The target is a DUF488 domain-containing protein from Pseudobdellovibrionaceae.

Target sequence: MAKLFTVGYEGCDINQFVAGLKENGIEHLADIRKNPVSGKKGFSKKRLAEELAKEGIEYTHWPSLGVPTLWRKEAKAKIITRDKMFKDYVKKVLPEVSEEIAELKKLILKKKLVLLCYEADESDCHRHYLVQEMQKKKKIKVVNLVLKPESPRLFNLTMNKNLSS

Starting binder: QSKSGKSRAELLAEIRGYTDQIERDSREAQALRDRARALRRRGGRADLDQAEDNEERAAWLIDRVEDNQFAILINLMDLAAM

The two are predicted to dock like this:
Amino acid sequence: MAKLFTVGYEGCDINQFVAGLKENGIEHLADIRKNPVSGKKGFSKKRLAEELAKEGIEYTHWPSLGVPTLWRKEAKAKIITRDKMFKDYVKKVLPEVSEEIAELKKLILKKKLVLLCYEADESDCHRHYLVQEMQKKKKIKVVNLVLKPESPRLFNLTMNKNLSS
Amino acid sequence: QSKSGKSRAELLAEIRGYTDQIERDSREAQALRDRARALRRRGGRADLDQAEDNEERAAWLIDRVEDNQFAILINLMDLAAM
Repeated sequence: MAKLFTVGYEGCDINQFVAGLKENGIEHLADIRKNPVSGKKGFSKKRLAEELAKEGIEYTHWPSLGVPTLWRKEAKAKIITRDKMFKDYVKKVLPEVSEEIAELKKLILKKKLVLLCYEADESDCHRHYLVQEMQKKKKIKVVNLVLKPESPRLFNLTMNKNLSS
Repeated sequence: QSKSGKSRAELLAEIRGYTDQIERDSREAQALRDRARALRRRGGRADLDQAEDNEERAAWLIDRVEDNQFAILINLMDLAAM
């Protein structure tokens, strides 16, 4: 069974983030942010790739898997709800990226790969919906990592761990 | 009273704040881009590395300028509806 990791960098500093990926044996970080810029030190594309390379972790950027920038700004301004934004992501973005999804499915057979976006809560992130799409025709075990500095590293979020529903 | 529940004075004060931040961020982004261009003309490895840092920072500032421009538009629409 193929295994896929996801992670958000919300609440992390770059050193703790990279150390956490290494402790989990991550070999490849796939950045699924449409626009990989951040005001948080170390998390813009270039510096993140350099910090990961120091630990032998490969970096790739997959902008087509991201939420369009305009939609994120509209949601932030509360012109649309985040639910609407995610419904549009599923309806309008995911159908156009079948080749990227197929490539990711091949990569997770070869490497411990993590999908990166911002939100610590995967259910409040487009990665939630991308993972659901990847699982439609393939059994994939999903591990949603939480690497917050305040969180005990003893906690490993499994695919069976749900807080509410 | 606007749709957001803010007074006309509050909406105008927010617009002034967003505008001031746009001006600061735009100036800084332009300076970073100008410096990055100069560094790329020098072409040393350290120069290229610094140019990329400046370009990433500038891109982040422009993203924030766009957020603030959008926020101004929303406040202007609220004012027009009052």

All structures and binding effects described here are computed predictions, not measurements.

## Step 1: A59M/D67Y

The binder's Ala59 grazes target Val37, while its Asp67 forms salt bridges with target Lys73 and Lys76. What happens when A59M/D67Y enlarges both side chains?

Result: Predicted binding is much weaker, with no reliable bound arrangement. Losing the salt bridges is a plausible cause, though neither mutation is tested alone. The starting binder remains the template, the best design so far.

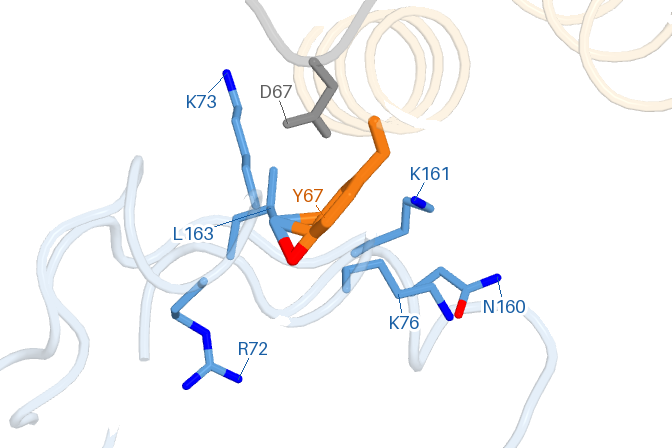
D67Y near target Arg72, Lys73 and Lys76, with the old side chain gray, the new one orange and target residues blue. Each close-up shows one of several predicted models, with close polar atoms joined by dashes; the text follows the consensus of the predictions, so the two can differ.

## Step 2: I74V

The binder's Ile74, on its second helix, rests against target Ile79. Does trimming one carbon with I74V matter?

Result: The mutation is predicted to be helpful and enters the template. Val74 still meets target Ile79, while binder Phe70 loses contact with target Glu74 and Ala77. These contacts do not explain the gain.

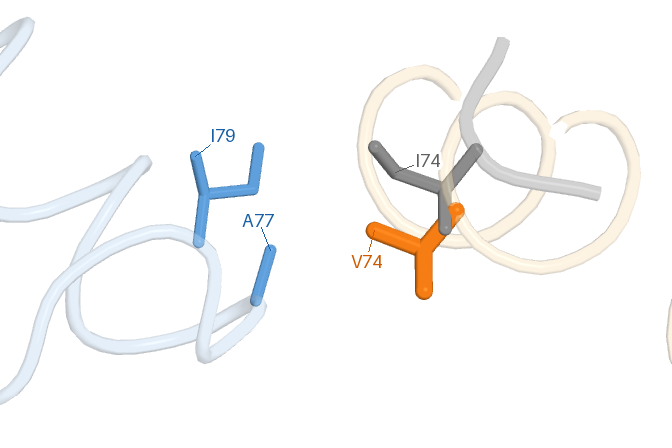
I74V beside target Ala77 and Ile79.

## Step 3: V74M

Binder Val74 now provides that contact with target Ile79. How does the longer, more flexible side chain of V74M compare?

Result: Predicted binding is far weaker, and the binder cannot be placed with confidence. Valine stays. Since it outperforms both isoleucine and methionine, this spot seems to prefer a compact side chain.

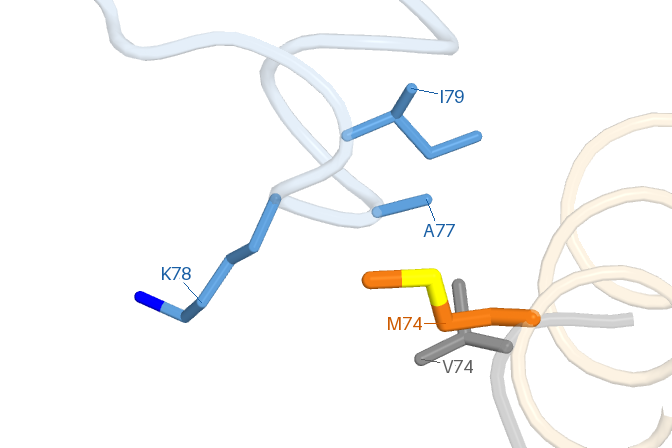
V74M with target Ala77, Lys78 and Ile79.

## Step 4: E56D/F70H

Binder Glu56 touches target Ser44 and Lys46, hydrogen bonding to the latter's backbone. Binder Phe70 lies against target Leu70, Lys73 and Ile79. What follows from E56D/F70H?

Result: The pair is predicted to be very harmful, yields no convincing complex and is dropped. The shorter acid may miss the backbone, or the more polar ring may suit its hydrophobic neighbors poorly.

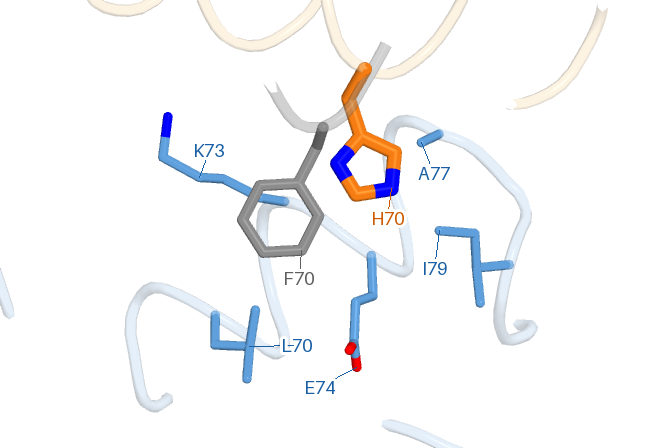
F70H among target Leu70, Lys73, Glu74 and Ile79.

## Step 5: E66L/D67A

Binder Glu66 pairs with target Lys73, and binder Asp67 with target Lys73 and Lys76. How does E66L/D67A fare, making both positions nonpolar?

Result: Much weaker binding is predicted, with no dependable placement, so the template stands. The target's lysines probably need an acidic partner, though this step cannot say which acid matters more.

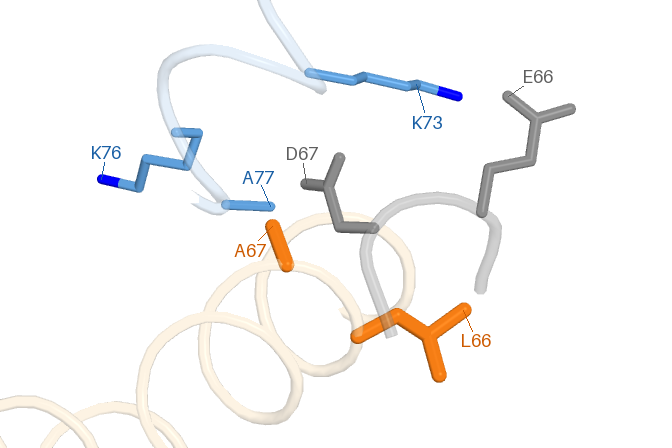
E66L/D67A facing target Lys73, Lys76 and Ala77.

## Step 6: E52L/W60Y

Binder Glu52 forms a salt bridge with target Lys46 but sits near the like charge of target Glu50. Binder Trp60 covers the target loop of Val37, Ser38 and Gly39. What does E52L/W60Y do?

Result: Predicted binding is stronger, and both mutations join the template. Leu52 lies against target Lys46 and Arg47, Tyr60 retains target Ser38 and Gly39, and binder Asp49 and Glu56 gain backbone hydrogen bonds with Arg47. Leucine may relieve repulsion while fitting the hydrocarbon stems of the basic residues, but either mutation could be responsible.

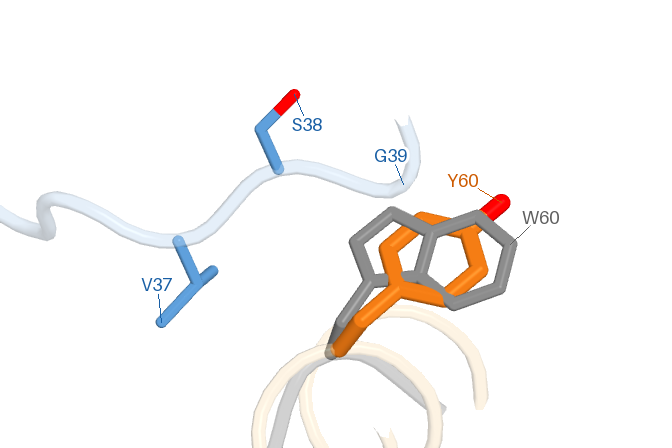
W60Y over target Val37, Ser38 and Gly39.

## Step 7: Y60W

Binder Tyr60 contacts target Ser38 and Gly39. With binder Leu52 in place, what does the reversal Y60W change?

Result: The swap is predicted to be harmless, performing about the same, so the template keeps tyrosine. Tryptophan also reaches target Val37, without evident benefit. This points to E52L as the source of the previous gain.

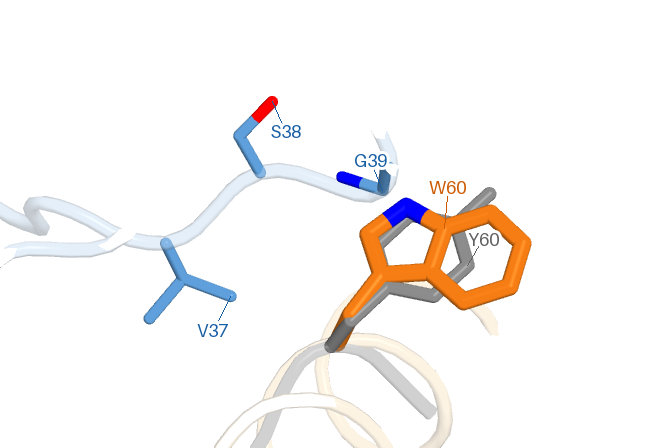
Y60W alongside target Val37, Ser38 and Gly39.

## Step 8: E56D

Binder Glu56 touches target Ser44 and Arg47 and hydrogen bonds to the backbone of target Lys46 and Arg47. E56D keeps the charge on a shorter side chain. Does length matter?

Result: Predicted binding is weaker, and glutamate stays. Asp56 retains only the Ser44 contact, suggesting that the extra carbon is needed to reach the backbone.

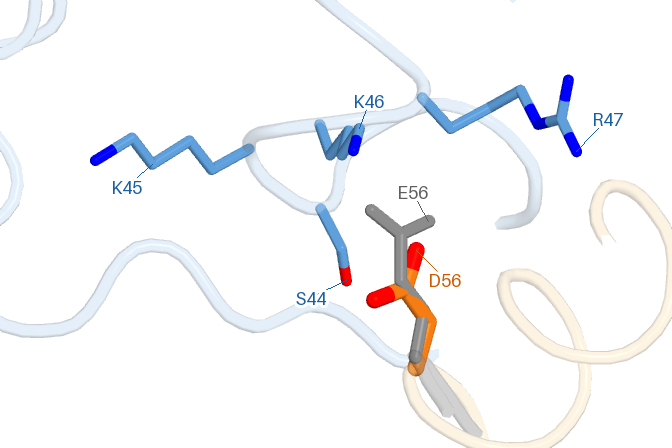
E56D near target Ser44, Lys46 and Arg47.

## Step 9: D53Y/D67Q

Binder Asp53 forms a salt bridge with target Arg47, as binder Asp67 does with target Lys73 and Lys76. What if D53Y/D67Q substitutes neutral side chains that can still hydrogen bond?

Result: The combination is predicted to be very harmful and is set aside. No trustworthy complex emerges. Hydrogen bonding may be a poor substitute for charge at one or both sites.

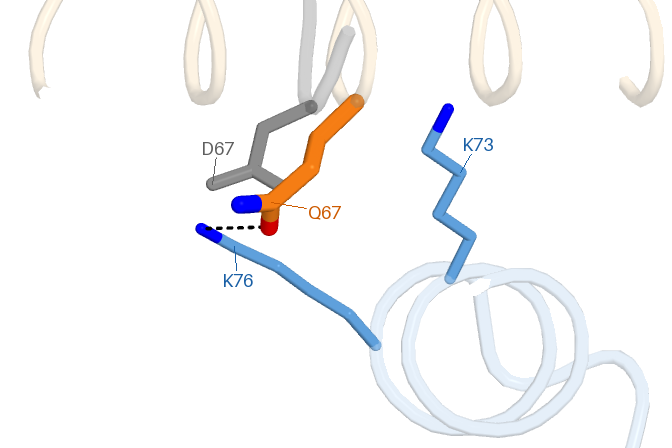
D67Q opposite target Lys73 and Lys76.

## Step 10: D53F

An aromatic ring can stack on arginine. What happens when D53F alone offers one to target Arg47, in place of binder Asp53's salt bridge?

Result: Weaker binding is predicted, so aspartate remains. Phe53 only brushes Arg47, apparently giving up the charge pair for little in return.

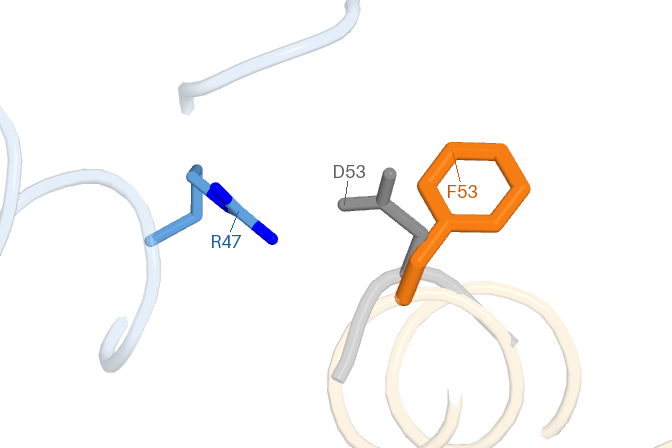
D53F next to target Arg47.

## Step 11: Y60N/F70L

Binder Tyr60 sits on target Ser38 and Gly39, and binder Phe70 on target Leu70, Lys73, Glu74 and Ile79. How does Y60N/F70L, replacing both rings, compare?

Result: Predicted binding is much weaker, and neither mutation is kept. Asn60 hydrogen bonds to the loop's backbone, Leu70 of the binder misses target Leu70, and binder Glu56 shifts its backbone bonds to target Gly42 and Ser44. One or both rings may help seat the helix.

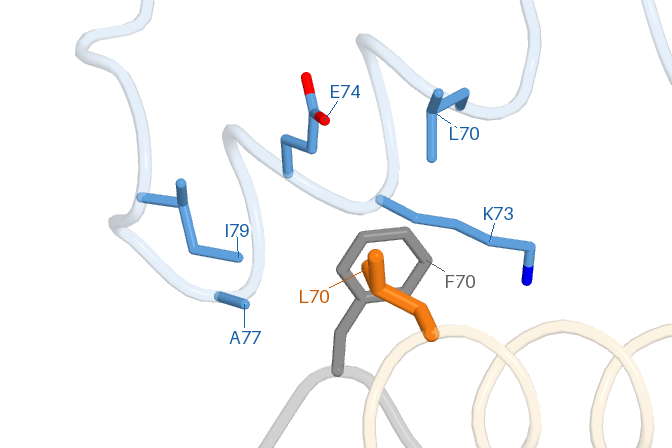
F70L amid target Leu70, Lys73, Glu74 and Ile79.

## Step 12: D53W/D63M

Binder Asp53 pairs with target Arg47. Binder Asp63 hydrogen bonds to target Asn35, touches Val37 and forms salt bridges with Arg72 and Lys73. What comes of making both hydrophobic with D53W/D63M?

Result: The pair is predicted to be harmful, leaving the template unchanged. Trp53 meets target Lys41, Met63 keeps only Val37, and binder Glu66 and Asp67 lose their salt bridges to Lys73. The new packing probably fails to repay the lost charge pairs.

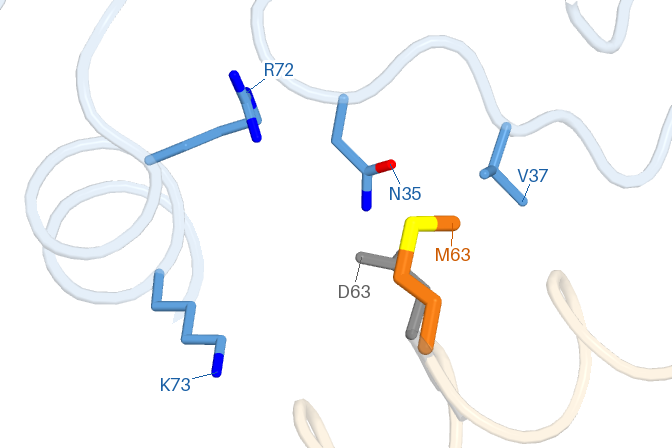
D63M with target Asn35, Val37, Arg72 and Lys73.

## Step 13: E56D/D63N

Binder Glu56 holds the target backbone at Lys46 and Arg47, while binder Asp63 engages target Asn35, Val37, Arg72 and Lys73. What is the effect of the conservative pair E56D/D63N?

Result: Predicted binding is weaker, and the template holds. Asp56 keeps only target Ser44, and Asn63 only target Asn35. Because E56D is already unfavorable alone, the role of D63N is unclear.

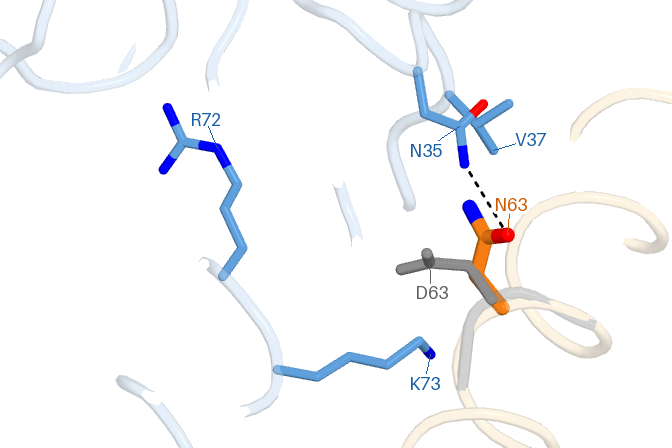
D63N near target Asn35, Val37, Arg72 and Lys73.

## Step 14: Y60W/A71F

Binder Tyr60 rests on target Ser38 and Gly39, whereas binder Ala71 has no consistent partner. What does the added bulk of Y60W/A71F bring?

Result: The pair is predicted to be helpful and is carried forward. Trp60 covers the same residues, and Phe71 reaches target Lys76 and Ala77, although binder Asp63 lets go of target Lys73. Since Y60W alone makes little difference, Phe71's new packing likely supplies the gain.

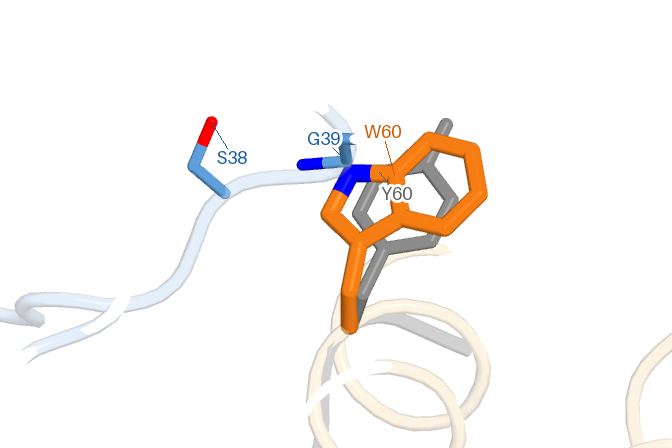
Y60W against target Ser38 and Gly39.

## Step 15: E56T

Binder Glu56 still contacts target Ser44 and bonds to the backbone of Lys46 and Arg47. How does the short, branched, hydroxyl-bearing side chain of E56T serve here?

Result: Far weaker binding is predicted, and glutamate is retained. Thr56 makes only a glancing contact with Ser44. As with aspartate, reach seems lacking, and losing the charge may add to the cost.

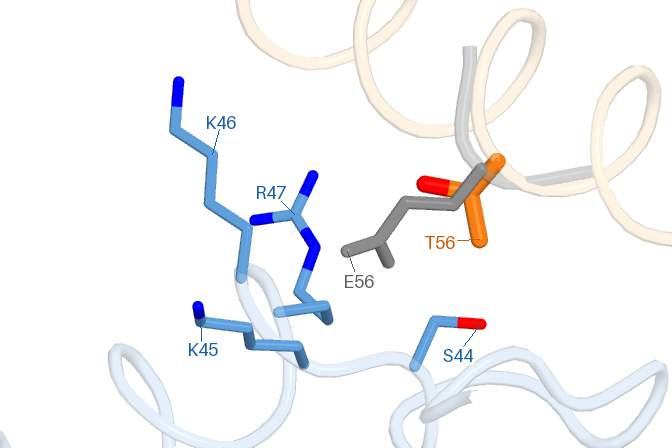
E56T beside target Ser44, Lys46 and Arg47.

## Step 16: D63F

In this template, binder Asp63 makes just a hydrogen bond to target Asn35. What happens when D63F puts a ring there?

Result: Predicted binding is stronger, and the template takes the mutation. Phe63 lies against target Asn35 and Arg72, and binder Asp67 gains a salt bridge to Arg72. With Asp63's salt bridges already gone, the ring probably adds packing at little cost.

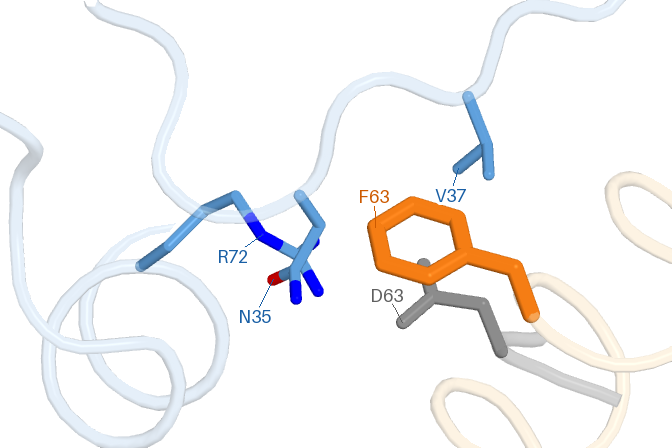
D63F among target Asn35, Val37 and Arg72.

## Step 17: E56K/D67H

Binder Glu56 bonds to the target backbone at Lys46 and Arg47, and binder Asp67 pairs with target Arg72 and Lys76. What if E56K/D67H reverses one charge and removes the other?

Result: The pair is predicted to be very harmful, with no reliable docking, and is discarded. Lysine likely repels its basic neighbors, and histidine probably cannot replace the salt bridges.

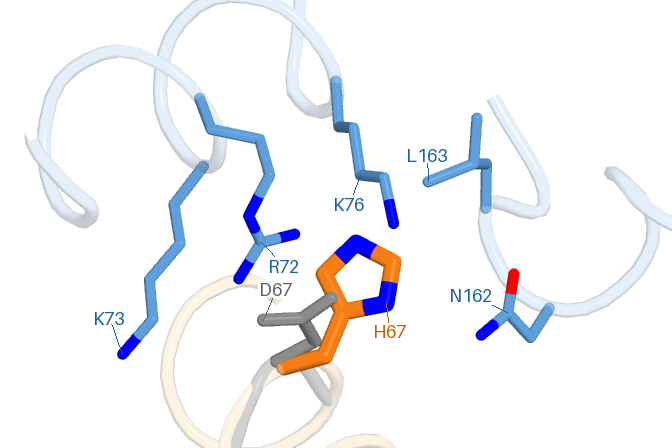
D67H, laid onto the earlier design's pose, near target Arg72, Lys73 and Lys76.

## Step 18: D53E/F63Q

Binder Asp53 forms salt bridges with target Lys41 and Arg47, while binder Phe63 leans on target Asn35 and Arg72. Where does D53E/F63Q lead?

Result: Predicted binding is weaker, so neither mutation stays. Glu53 touches Lys41 without a salt bridge, Gln63 skims target Asn35 and Val37, and binder Asp67 loses Arg72. Either change could account for the decline.

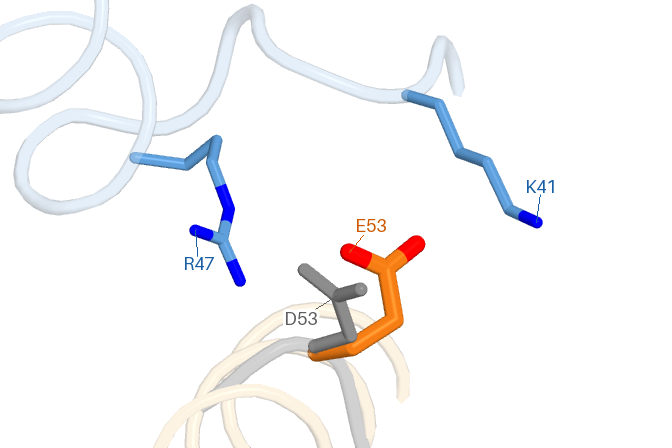
D53E with target Lys41 and Arg47.

## What the predictions favor

The best design carries E52L/D63F/A71F/I74V, and its predicted binding is much stronger than the starting binder's.

Final binder: QSKSGKSRAELLAEIRGYTDQIERDSREAQALRDRARALRRRGGRADLDQALDNEERAAWLIFRVEDNQFFILVNLMDLAAM

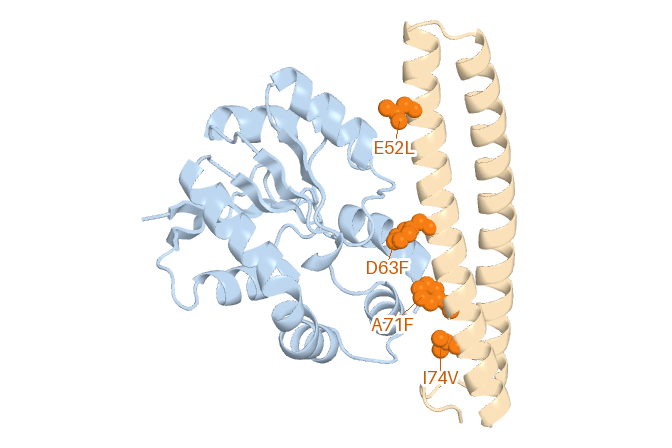
The final complex, with the target pale blue, the binder pale orange and side chains that differ from the start as orange spheres.

The predictions favor a binder helix that offers acids to the target's basic residues, with hydrophobic packing alongside. On the binder, position 56 wants glutamate, long enough to reach the backbone of target Lys46 and Arg47. Aspartate suits position 53, facing target Lys41 and Arg47, and position 67, facing target Arg72 and Lys76, although Asp67 is only ever replaced alongside another mutation.

For packing, the models prefer leucine at binder position 52, tryptophan or tyrosine at 60, phenylalanine at 63, 70 and 71, and a compact valine at 74. They argue against shortening Glu56, removing the charge at 53 or 67, giving up the rings at 60 and 70 together, and placing methionine at 74.